# Editing a minibinder against a NUDIX hydrolase

The target is a NUDIX hydrolase from Cyanophyceae.

Target sequence: MPIQVAIAILCQDNQFLMQLRDNIPEIIYPGHWAFFGGHLELEEPPAAAVRRELAEEIGHVPSQLSLFKSYDDDHVIRHVFYAPLTVSIDALELNEGWDMGFFTLEDVHRGDRYSERAGKVCPLGALHQQILLDFWEHNRLLG

Starting binder sequence: MKFKFKFKFKSKEEEYEFFEKNYKKYKKEIKERIKEFKDSDLDKKEVKKIIKKIRRNPSNYDELKEKFPDNEDVTEVLELAYMLYIFKRLVI

Predicted starting complex, target first:
């Protein structure tokens, strides 16, 4: 049975809010920019999981959450949601991770961004980069 | 931040499946173990609060360790909290 996770693309002003993951070697993408989200609990719908994770990780749940796409790599199914972020980043609580910050499309293409808290440029995970590029292409075609 | 894993797994998939099945159980077990601490002088509410923070941000580990040095009950709960922290970050 594949592992299931739910993650969120949080959009504001044509930018994407990302979490800088802790730089701990036991986790995947240590010290990389990644999405907020987490695994599904037993029998938990993906939409419920992403709402629960956002409440826990940033203290805020967008009122509108839509499924963009589910990515299945035969090991993990990643349910990717998106939502407009209608509050200022200053209204959010960073309860997980090293930092958080907005990526422009240019930042996404470059695959990195400076982190104030890390004091250095940190990479965007390659998987996360591809998901954002897919999302941008999809929304551009639909308007 | 240095916790020892007490569990050995043959793969990340096996590790994730173990913790996925047991996540709620271990979360509950942390709370129950705190209630049953043998050291009656421990501030159980403060320990719960710090453990909860560690599951989301392990930078609080040193703070807790300094407050409860060499306490075996607290050490076991810290290890469980750290395992839950790692578990949530195995696949995303």
């Amino acid at each position: 049975m594949p592992i299931q996770v739910a993650i969120a693309i949080l959009c504001q002003d044509n930018q994407f809010l990302m979490q800088l993951r802790d730089n701990i070697p036991e986790i995947i993408y240590p010290g990389h920019w990644a999405f907020f989200g987490g695994h599904l609990e037993l029998e938990e719908p993906p939409a419920a999981a992403v709402r629960r994770e956002l409440a826990e990780e940033i203290g805020h749940v967008p009122s509108q959450l839509s499924l963009f796409k589910s990515y299945d790599d035969d090991h993990v199914i990643r349910h990717v949601f998106y939502a407009p972020l209608t509050v200022s980043i200053d209204a959010l609580e960073l309860n997980e991770g090293w930092d958080m910050g907005f990526f422009t499309l240019e930042d996404v293409h470059r695959g990195d961004r400076y982190s104030e808290r890390a004091g250095k440029v940190c990479p965007l995970g390659a998987l996360h980069q591809q998901i954002l590029l897919d999302f941008w292409e999809h929304n551009r075609l639909l308007g | 931040m240095k916790f020892k894993f007490k569990f050995k797994f043959k793969s990340k998939e096996e590790e994730y499946e173990f913790f996925e099945k047991n996540y709620k159980k271990y979360k509950k077990e942390i709370k129950e173990r705190i209630k049953e601490f043998k050291d009656s002088d421990l501030d159980k509410k403060e320990v719960k609060k710090i453990i909860k923070k560690i599951r989301r941000n392990p930078s609080n580990y040193d703070e807790l360790k300094e407050k409860f040095p060499d306490n075996e009950d607290v050490t076991e709960v810290l290890e469980l909290a750290y395992m839950l922290y790692i578990f949530k970050r195995l696949v995303i």

Every structure and every effect on binding described here comes from computation, not from experiment.

1. With the starting design as the baseline, what do the binder edits Y16→M and V91→D do? Result: The modelled interface deteriorates, so neither is kept. Y16, on helix 1, rests against target I3 and H39, and V91, on helix 4, against target I3 and V76. The variant cannot be placed reliably. A charge beside those nonpolar residues is a plausible cost, but this step does not separate the edits.

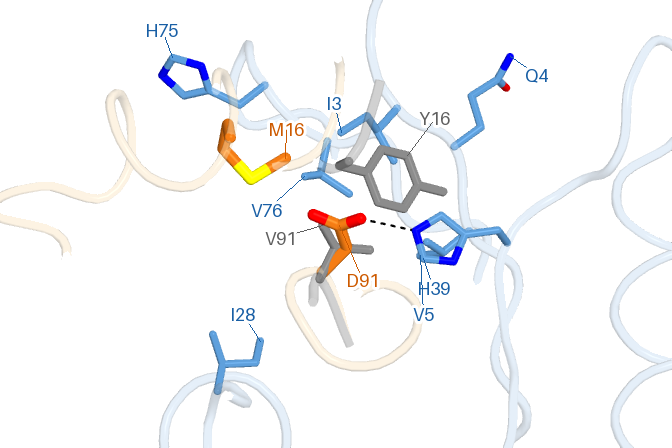
Binder edits Y16→M and V91→D near target I3, H39 and V76, with old side chains gray, new ones orange and target residues blue. Only one of the repeated predictions is pictured each time, with dashes for its possible hydrogen bonds; the discussion ignores those that don't recur across predictions.

2. What follows from R89→I in helix 4? Result: The modelled interface is about the same, and the baseline stays. Isoleucine gives up the salt bridge to target E96 and a backbone hydrogen bond with target I28, but keeps the backbone bond to target R21 and the contact with I27. New packing against target R21 may offset the losses.

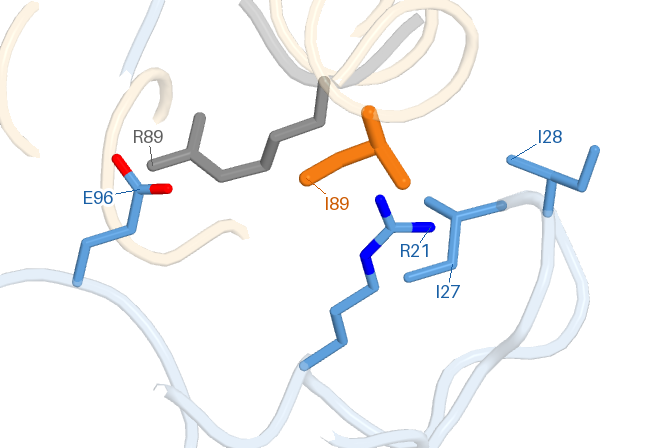
Binder edit R89→I with target R21, I27, I28 and E96.

3. How does the design fare with K12→Q and Y85→I? Result: The modelled interface deteriorates, and both edits are dropped. K12, on helix 1, has no consistent partner, whereas Y85, on helix 4, hydrogen-bonds to target D22 and lies against I24. Losing the tyrosine seems the likelier cause, though the variant's placement is too uncertain to confirm it.

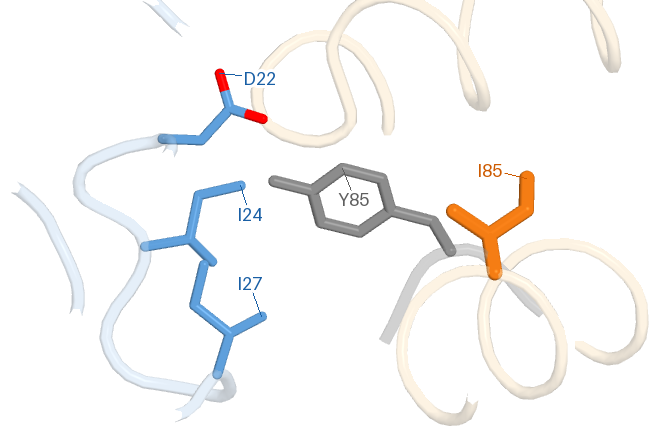
Binder edit Y85→I beside target D22, I24 and I27.

4. What about Y85→L with K88→R, both in helix 4? Result: The baseline stands, as the modelled interface deteriorates. Leucine lacks the hydroxyl that tyrosine can offer target D22. Arginine retains the charge that pairs K88 with target E53, but brings a bulkier group near the positive target R52. With no dependable model of the complex, either could be responsible.

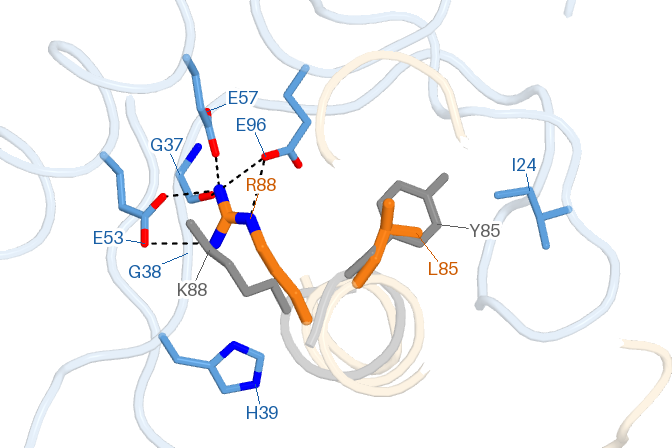
Binder edits Y85→L and K88→R with target I24, E53, E57 and E96.

5. What happens with E13→K and R89→K? Result: The modelled interface holds roughly level, and the edits are not adopted. On helix 1, E13's hydrogen bond to target H75 fades to a glancing contact. K89 preserves the salt bridge to target E96 and the backbone bonds to target R21 and I28, suggesting that lysine can cover much of arginine's role here.

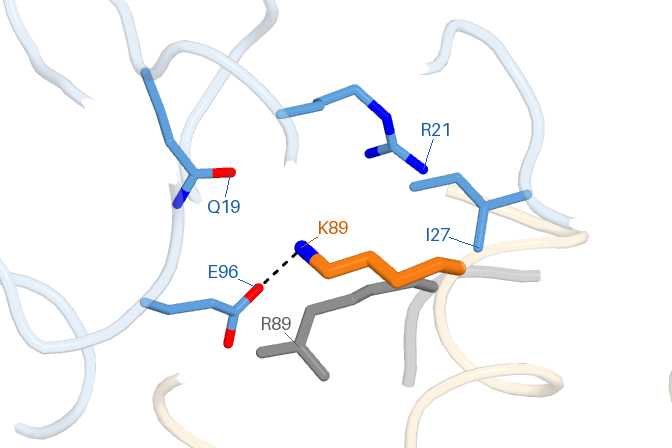
Binder edit R89→K among target Q19, R21, I27 and E96.

6. What do the neighbouring helix 4 edits I86→V and F87→W do? Result: The modelled interface improves, and both enter the baseline. V86 keeps contact with target E26 and adds I27. F87 only grazes target H39, whereas tryptophan, with its larger ring system and NH donor, lies against it and forms a hydrogen bond. The binder also shifts: its P58 and S59 engage target D22, while its R56 loses a salt bridge to target E53. Neither edit can be credited alone.

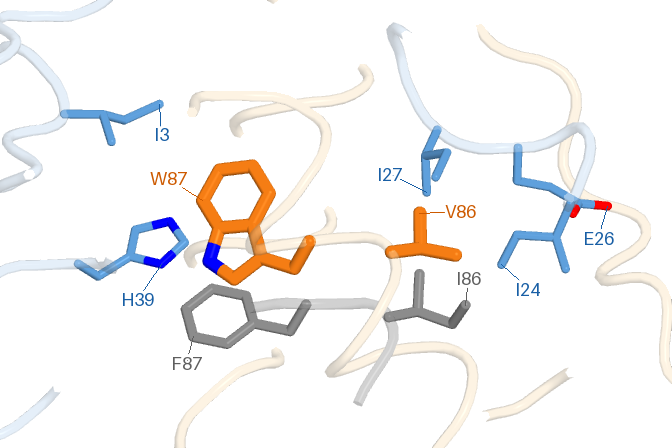
Binder edits I86→V and F87→W with target E26, I27 and H39.

7. How does L90→N in helix 4 compare with this baseline? Result: The modelled interface deteriorates, so leucine stays. L90 merely brushes target E26, I27 and I28, and asparagine adds hydrogen bonds to that loop's backbone. However, binder S59 and Y85 lose their bonds to target D22. The local gain appears to come at the expense of the fit nearby.

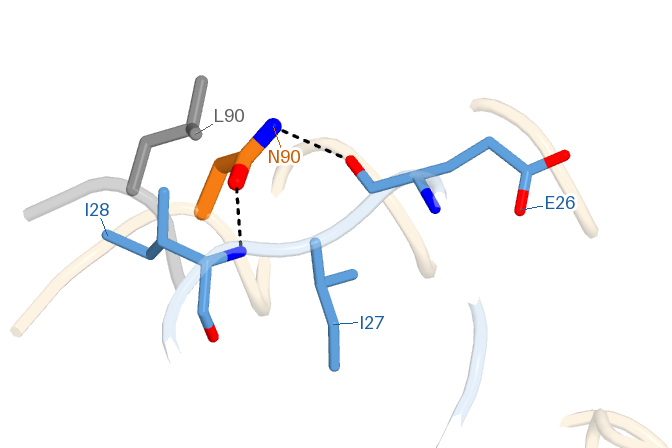
Binder edit L90→N beside target E26, I27 and I28.

8. What does V91→D do by itself? Result: The modelled interface deteriorates sharply, and valine is retained. V91 nestles among target I3, V5, H39 and V76, with its backbone bonded to target R78. The variant yields no trustworthy arrangement. Aspartate probably pays heavily for shedding water in this largely nonpolar patch.

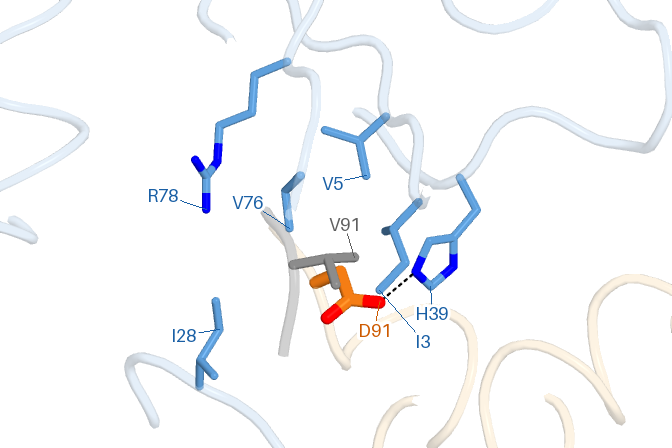
Binder edit V91→D among target I3, V5, H39, V76 and R78.

9. What is the effect of R56→Q in helix 2? Result: The modelled interface improves, and Q56 joins the baseline. By now R56 touches target N95 and E96 without its original salt bridges. Glutamine hydrogen-bonds to the backbone of target L94 and pairs backbone to backbone with target W98. Binder R55 also settles against target N95 and E96 and bonds to G97. The shorter, neutral side chain seems to let the two main chains fit together.

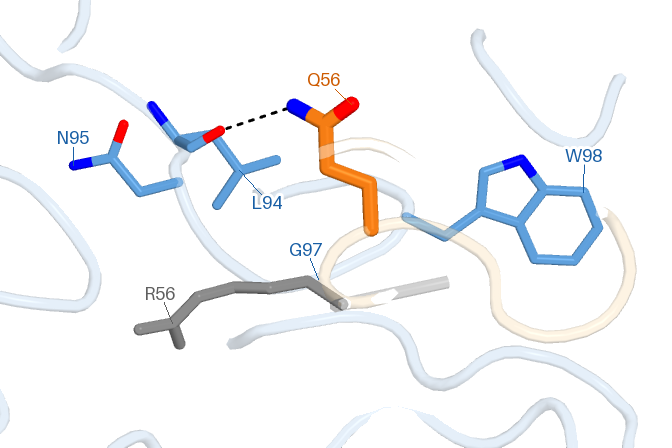
Binder edit R56→Q near target L94, N95, G97 and W98, with the old binder laid onto the new pose.

10. What comes of Y16→L with K52→E? Result: The modelled interface deteriorates greatly, and both are discarded. Y16 spans target I3, H75 and V76, while leucine reaches only I3. On helix 2, glutamate loses K52's hydrogen bond to target N95, and binder R55 loses contacts with target N95, E96 and G97. Reduced coverage and charge reversal near an acidic region could each contribute.

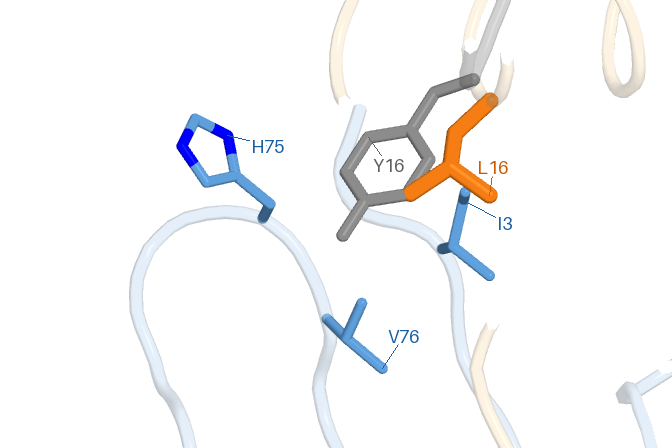
Binder edit Y16→L against target I3, H75 and V76.

11. How do Y23→H and V91→R fare together? Result: A large deterioration of the modelled interface leaves the baseline in place. Y23, on helix 1, leans on target H39, and V91 occupies the patch around target I3, V5 and V76. The new contacts cannot be read with confidence. Arginine, like aspartate, probably suits that patch poorly, although the histidine may share the blame.

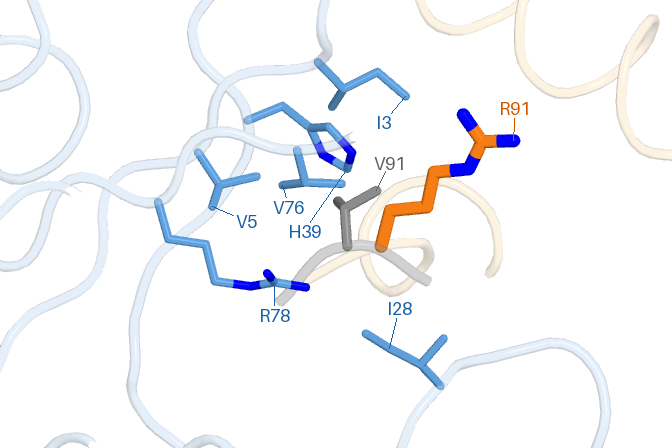
Binder edit V91→R among target I3, V5, H39, V76 and R78.

12. What does Y82→H in helix 4 change? Result: The modelled interface deteriorates markedly, so Y82 remains. Tyrosine covers target I24 and E26 and hydrogen-bonds to E26, while histidine hardly reaches I24. Bonds from binder Q56 to target W98 and from binder N57 to target D22 also vanish, suggesting that tyrosine's reach helps seat other parts of the binder.

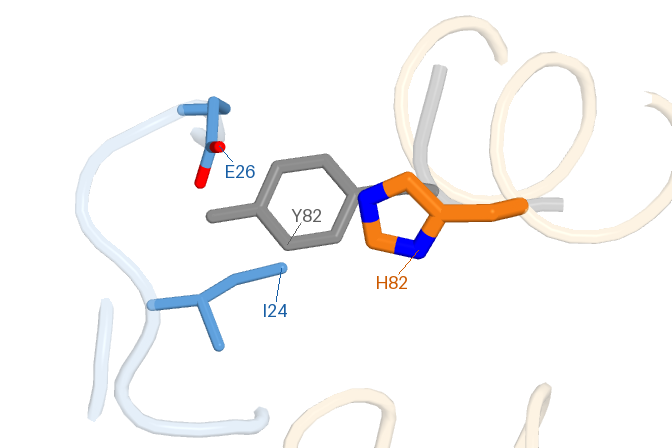
Binder edit Y82→H beside target I24 and E26.

13. What happens when P58→K accompanies Y85→M? Result: The modelled interface deteriorates severely, and neither edit is kept. P58, on helix 3, sits against target D22 and I24. Y85 bonds to the backbone of target D22 and meets I24 and I27. No reliable placement emerges, perhaps because flexible chains replace rings that fit the same target loop.

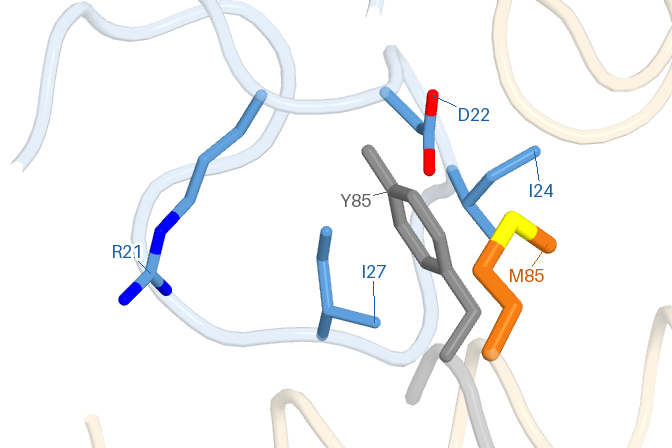
Binder edit Y85→M with target R21, D22, I24 and I27.

14. What follows from K24→Q and R89→F? Result: The modelled interface deteriorates steeply, and the baseline is unchanged. Q24, on helix 1, gains a hydrogen bond to the backbone of target L40 and contact with E41. F89 keeps arginine's packing but loses the hydrogen bond to target Q19 and the salt bridge to E96. A rigid ring may fit this polar site badly. Charge loss alone is a doubtful explanation, since isoleucine is tolerated on the earlier baseline in step 2.

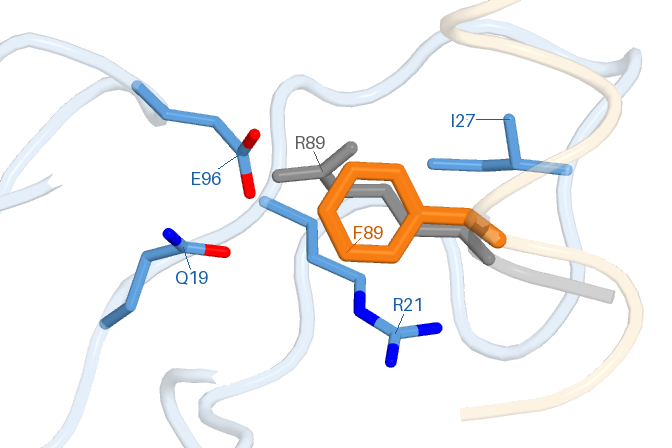
Binder edit R89→F among target Q19, R21, I27 and E96.

15. What do K24→F and I50→L do? Result: The modelled interface improves, and both are carried forward. K24 only skims target L42, whereas phenylalanine spreads over target H39, L40 and E41. Binder position 50, on helix 2, has no persistent target contact before or after. The broad aromatic face is the likelier source of the gain, though an internal effect of L50 cannot be excluded.

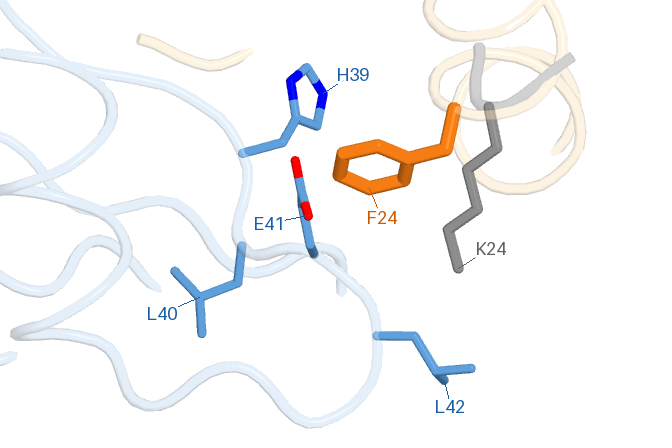
Binder edit K24→F beside target H39, L40, E41 and L42.

16. How does R89→Y fare alone? Result: The modelled interface deteriorates, and arginine stays. Tyrosine preserves the packing and a hydrogen bond to target Q19, but exchanges the salt bridge to target E96 for a hydrogen bond. Binder R55 also loses its bond to target E56, and binder K88 its contact with target G38. The ring may be disturbing the surrounding fit.

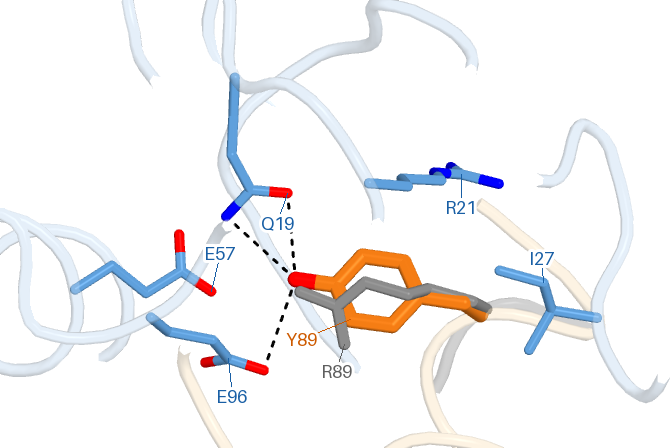
Binder edit R89→Y with target Q19, R21, I27, E57 and E96.

17. What is the effect of Y82→F with I92→T? Result: The modelled interface deteriorates heavily, and both are rejected. F82 still meets target I24 and E26 but has no hydroxyl to bond with E26. At the binder's C-terminus, T92 keeps the backbone bonds to target R21 and H128 yet no longer reaches target I7. The missing hydrogen bond, the smaller nonpolar surface or both may account for the decline.

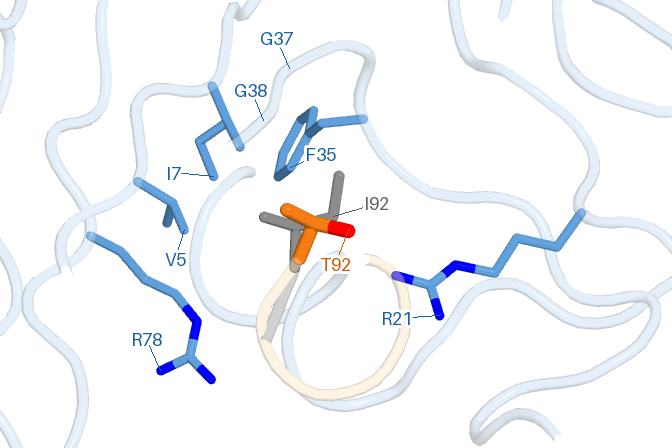
Binder edit I92→T among target V5, I7, R21, G37 and G38.

18. What about R55→K combined with R89→Y? Result: The modelled interface deteriorates, so the baseline holds. On helix 2, K55 keeps the backbone pairing with target G97, but loses the salt bridge to target E96, the bond to E56 and the contact with N95. Y89 behaves as in step 16. Since that edit alone has a similar outcome, any separate cost of lysine is unclear.

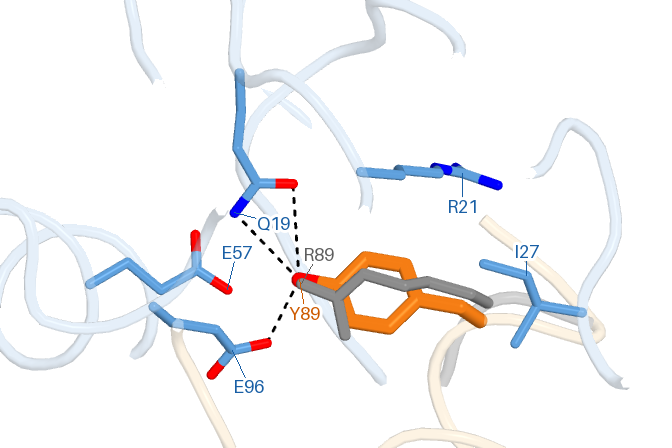
Binder edit R89→Y near target Q19, R21, I27 and E96.

19. And Q56→R combined with R89→Y? Result: The modelled interface deteriorates sharply, and neither is adopted. Y89 again forgoes the salt bridge to target E96. R56 bonds to the backbone of target L94 and G97, but loses the pairing with target W98 and approaches the positive target R117. The decline exceeds that of R89→Y alone, which agrees with the preference for glutamine in step 9.

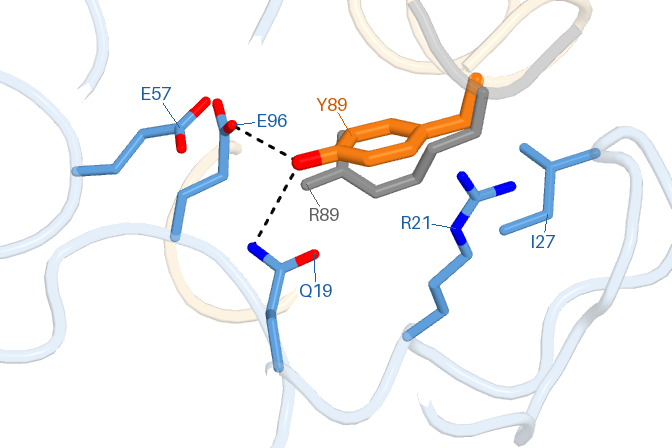
Binder edit R89→Y beside target Q19, R21, E57 and E96.

The best design overall is the baseline set in step 15, carrying K24→F, I50→L, R56→Q, I86→V and F87→W. Its modelled interface is greatly improved over the start and is predicted with confidence.

Final binder sequence: MKFKFKFKFKSKEEEYEFFEKNYFKYKKEIKERIKEFKDSDLDKKEVKKLIKKIRQNPSNYDELKEKFPDNEDVTEVLELAYMLYVWKRLVI

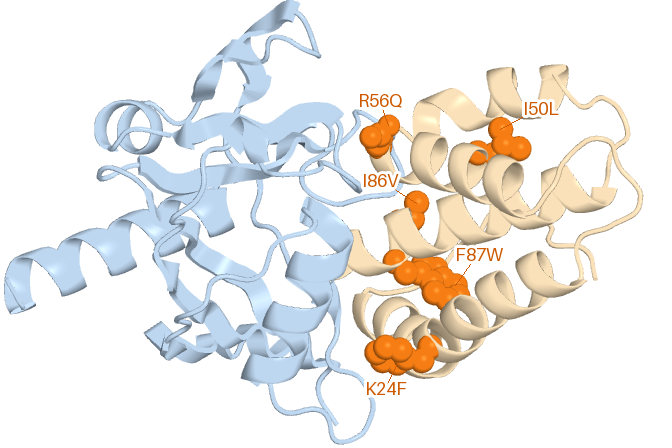
The whole final complex, with the target pale blue, the binder pale orange and side chains that differ from the start as orange spheres.

Against this target, the predictions favor a nonpolar binder tip, with V91 against target I3, V5 and V76 and I92 against target V5 and I7. They also favor aromatic side chains at binder positions 16, 23, 24 and 87, covering the surface around target I3 and H39. The target loop from D22 to I27 is best served by binder Y82 and Y85, which combine broad contact with hydrogen bonding, supported by P58, S59 and V86. Several of these preferences rest on paired edits, and those for V91 and Y82 are among the most direct.

Around the acidic target residues E53, E56, E57 and E96, the favored model places positive binder side chains at K27, R55, K88 and R89. Charge is not needed everywhere: position 89 tolerates isoleucine in the starting design, and position 56 does better with neutral glutamine, which lies along the target backbone at L94 and W98.

The predictions disfavor charge at binder position 91, aromatic rings at 89, histidine at 82 and asparagine at 90, and every pair of edits that removes Y85 fares worse. A new hydrogen bond is not expected to help if it unsettles the contacts around it.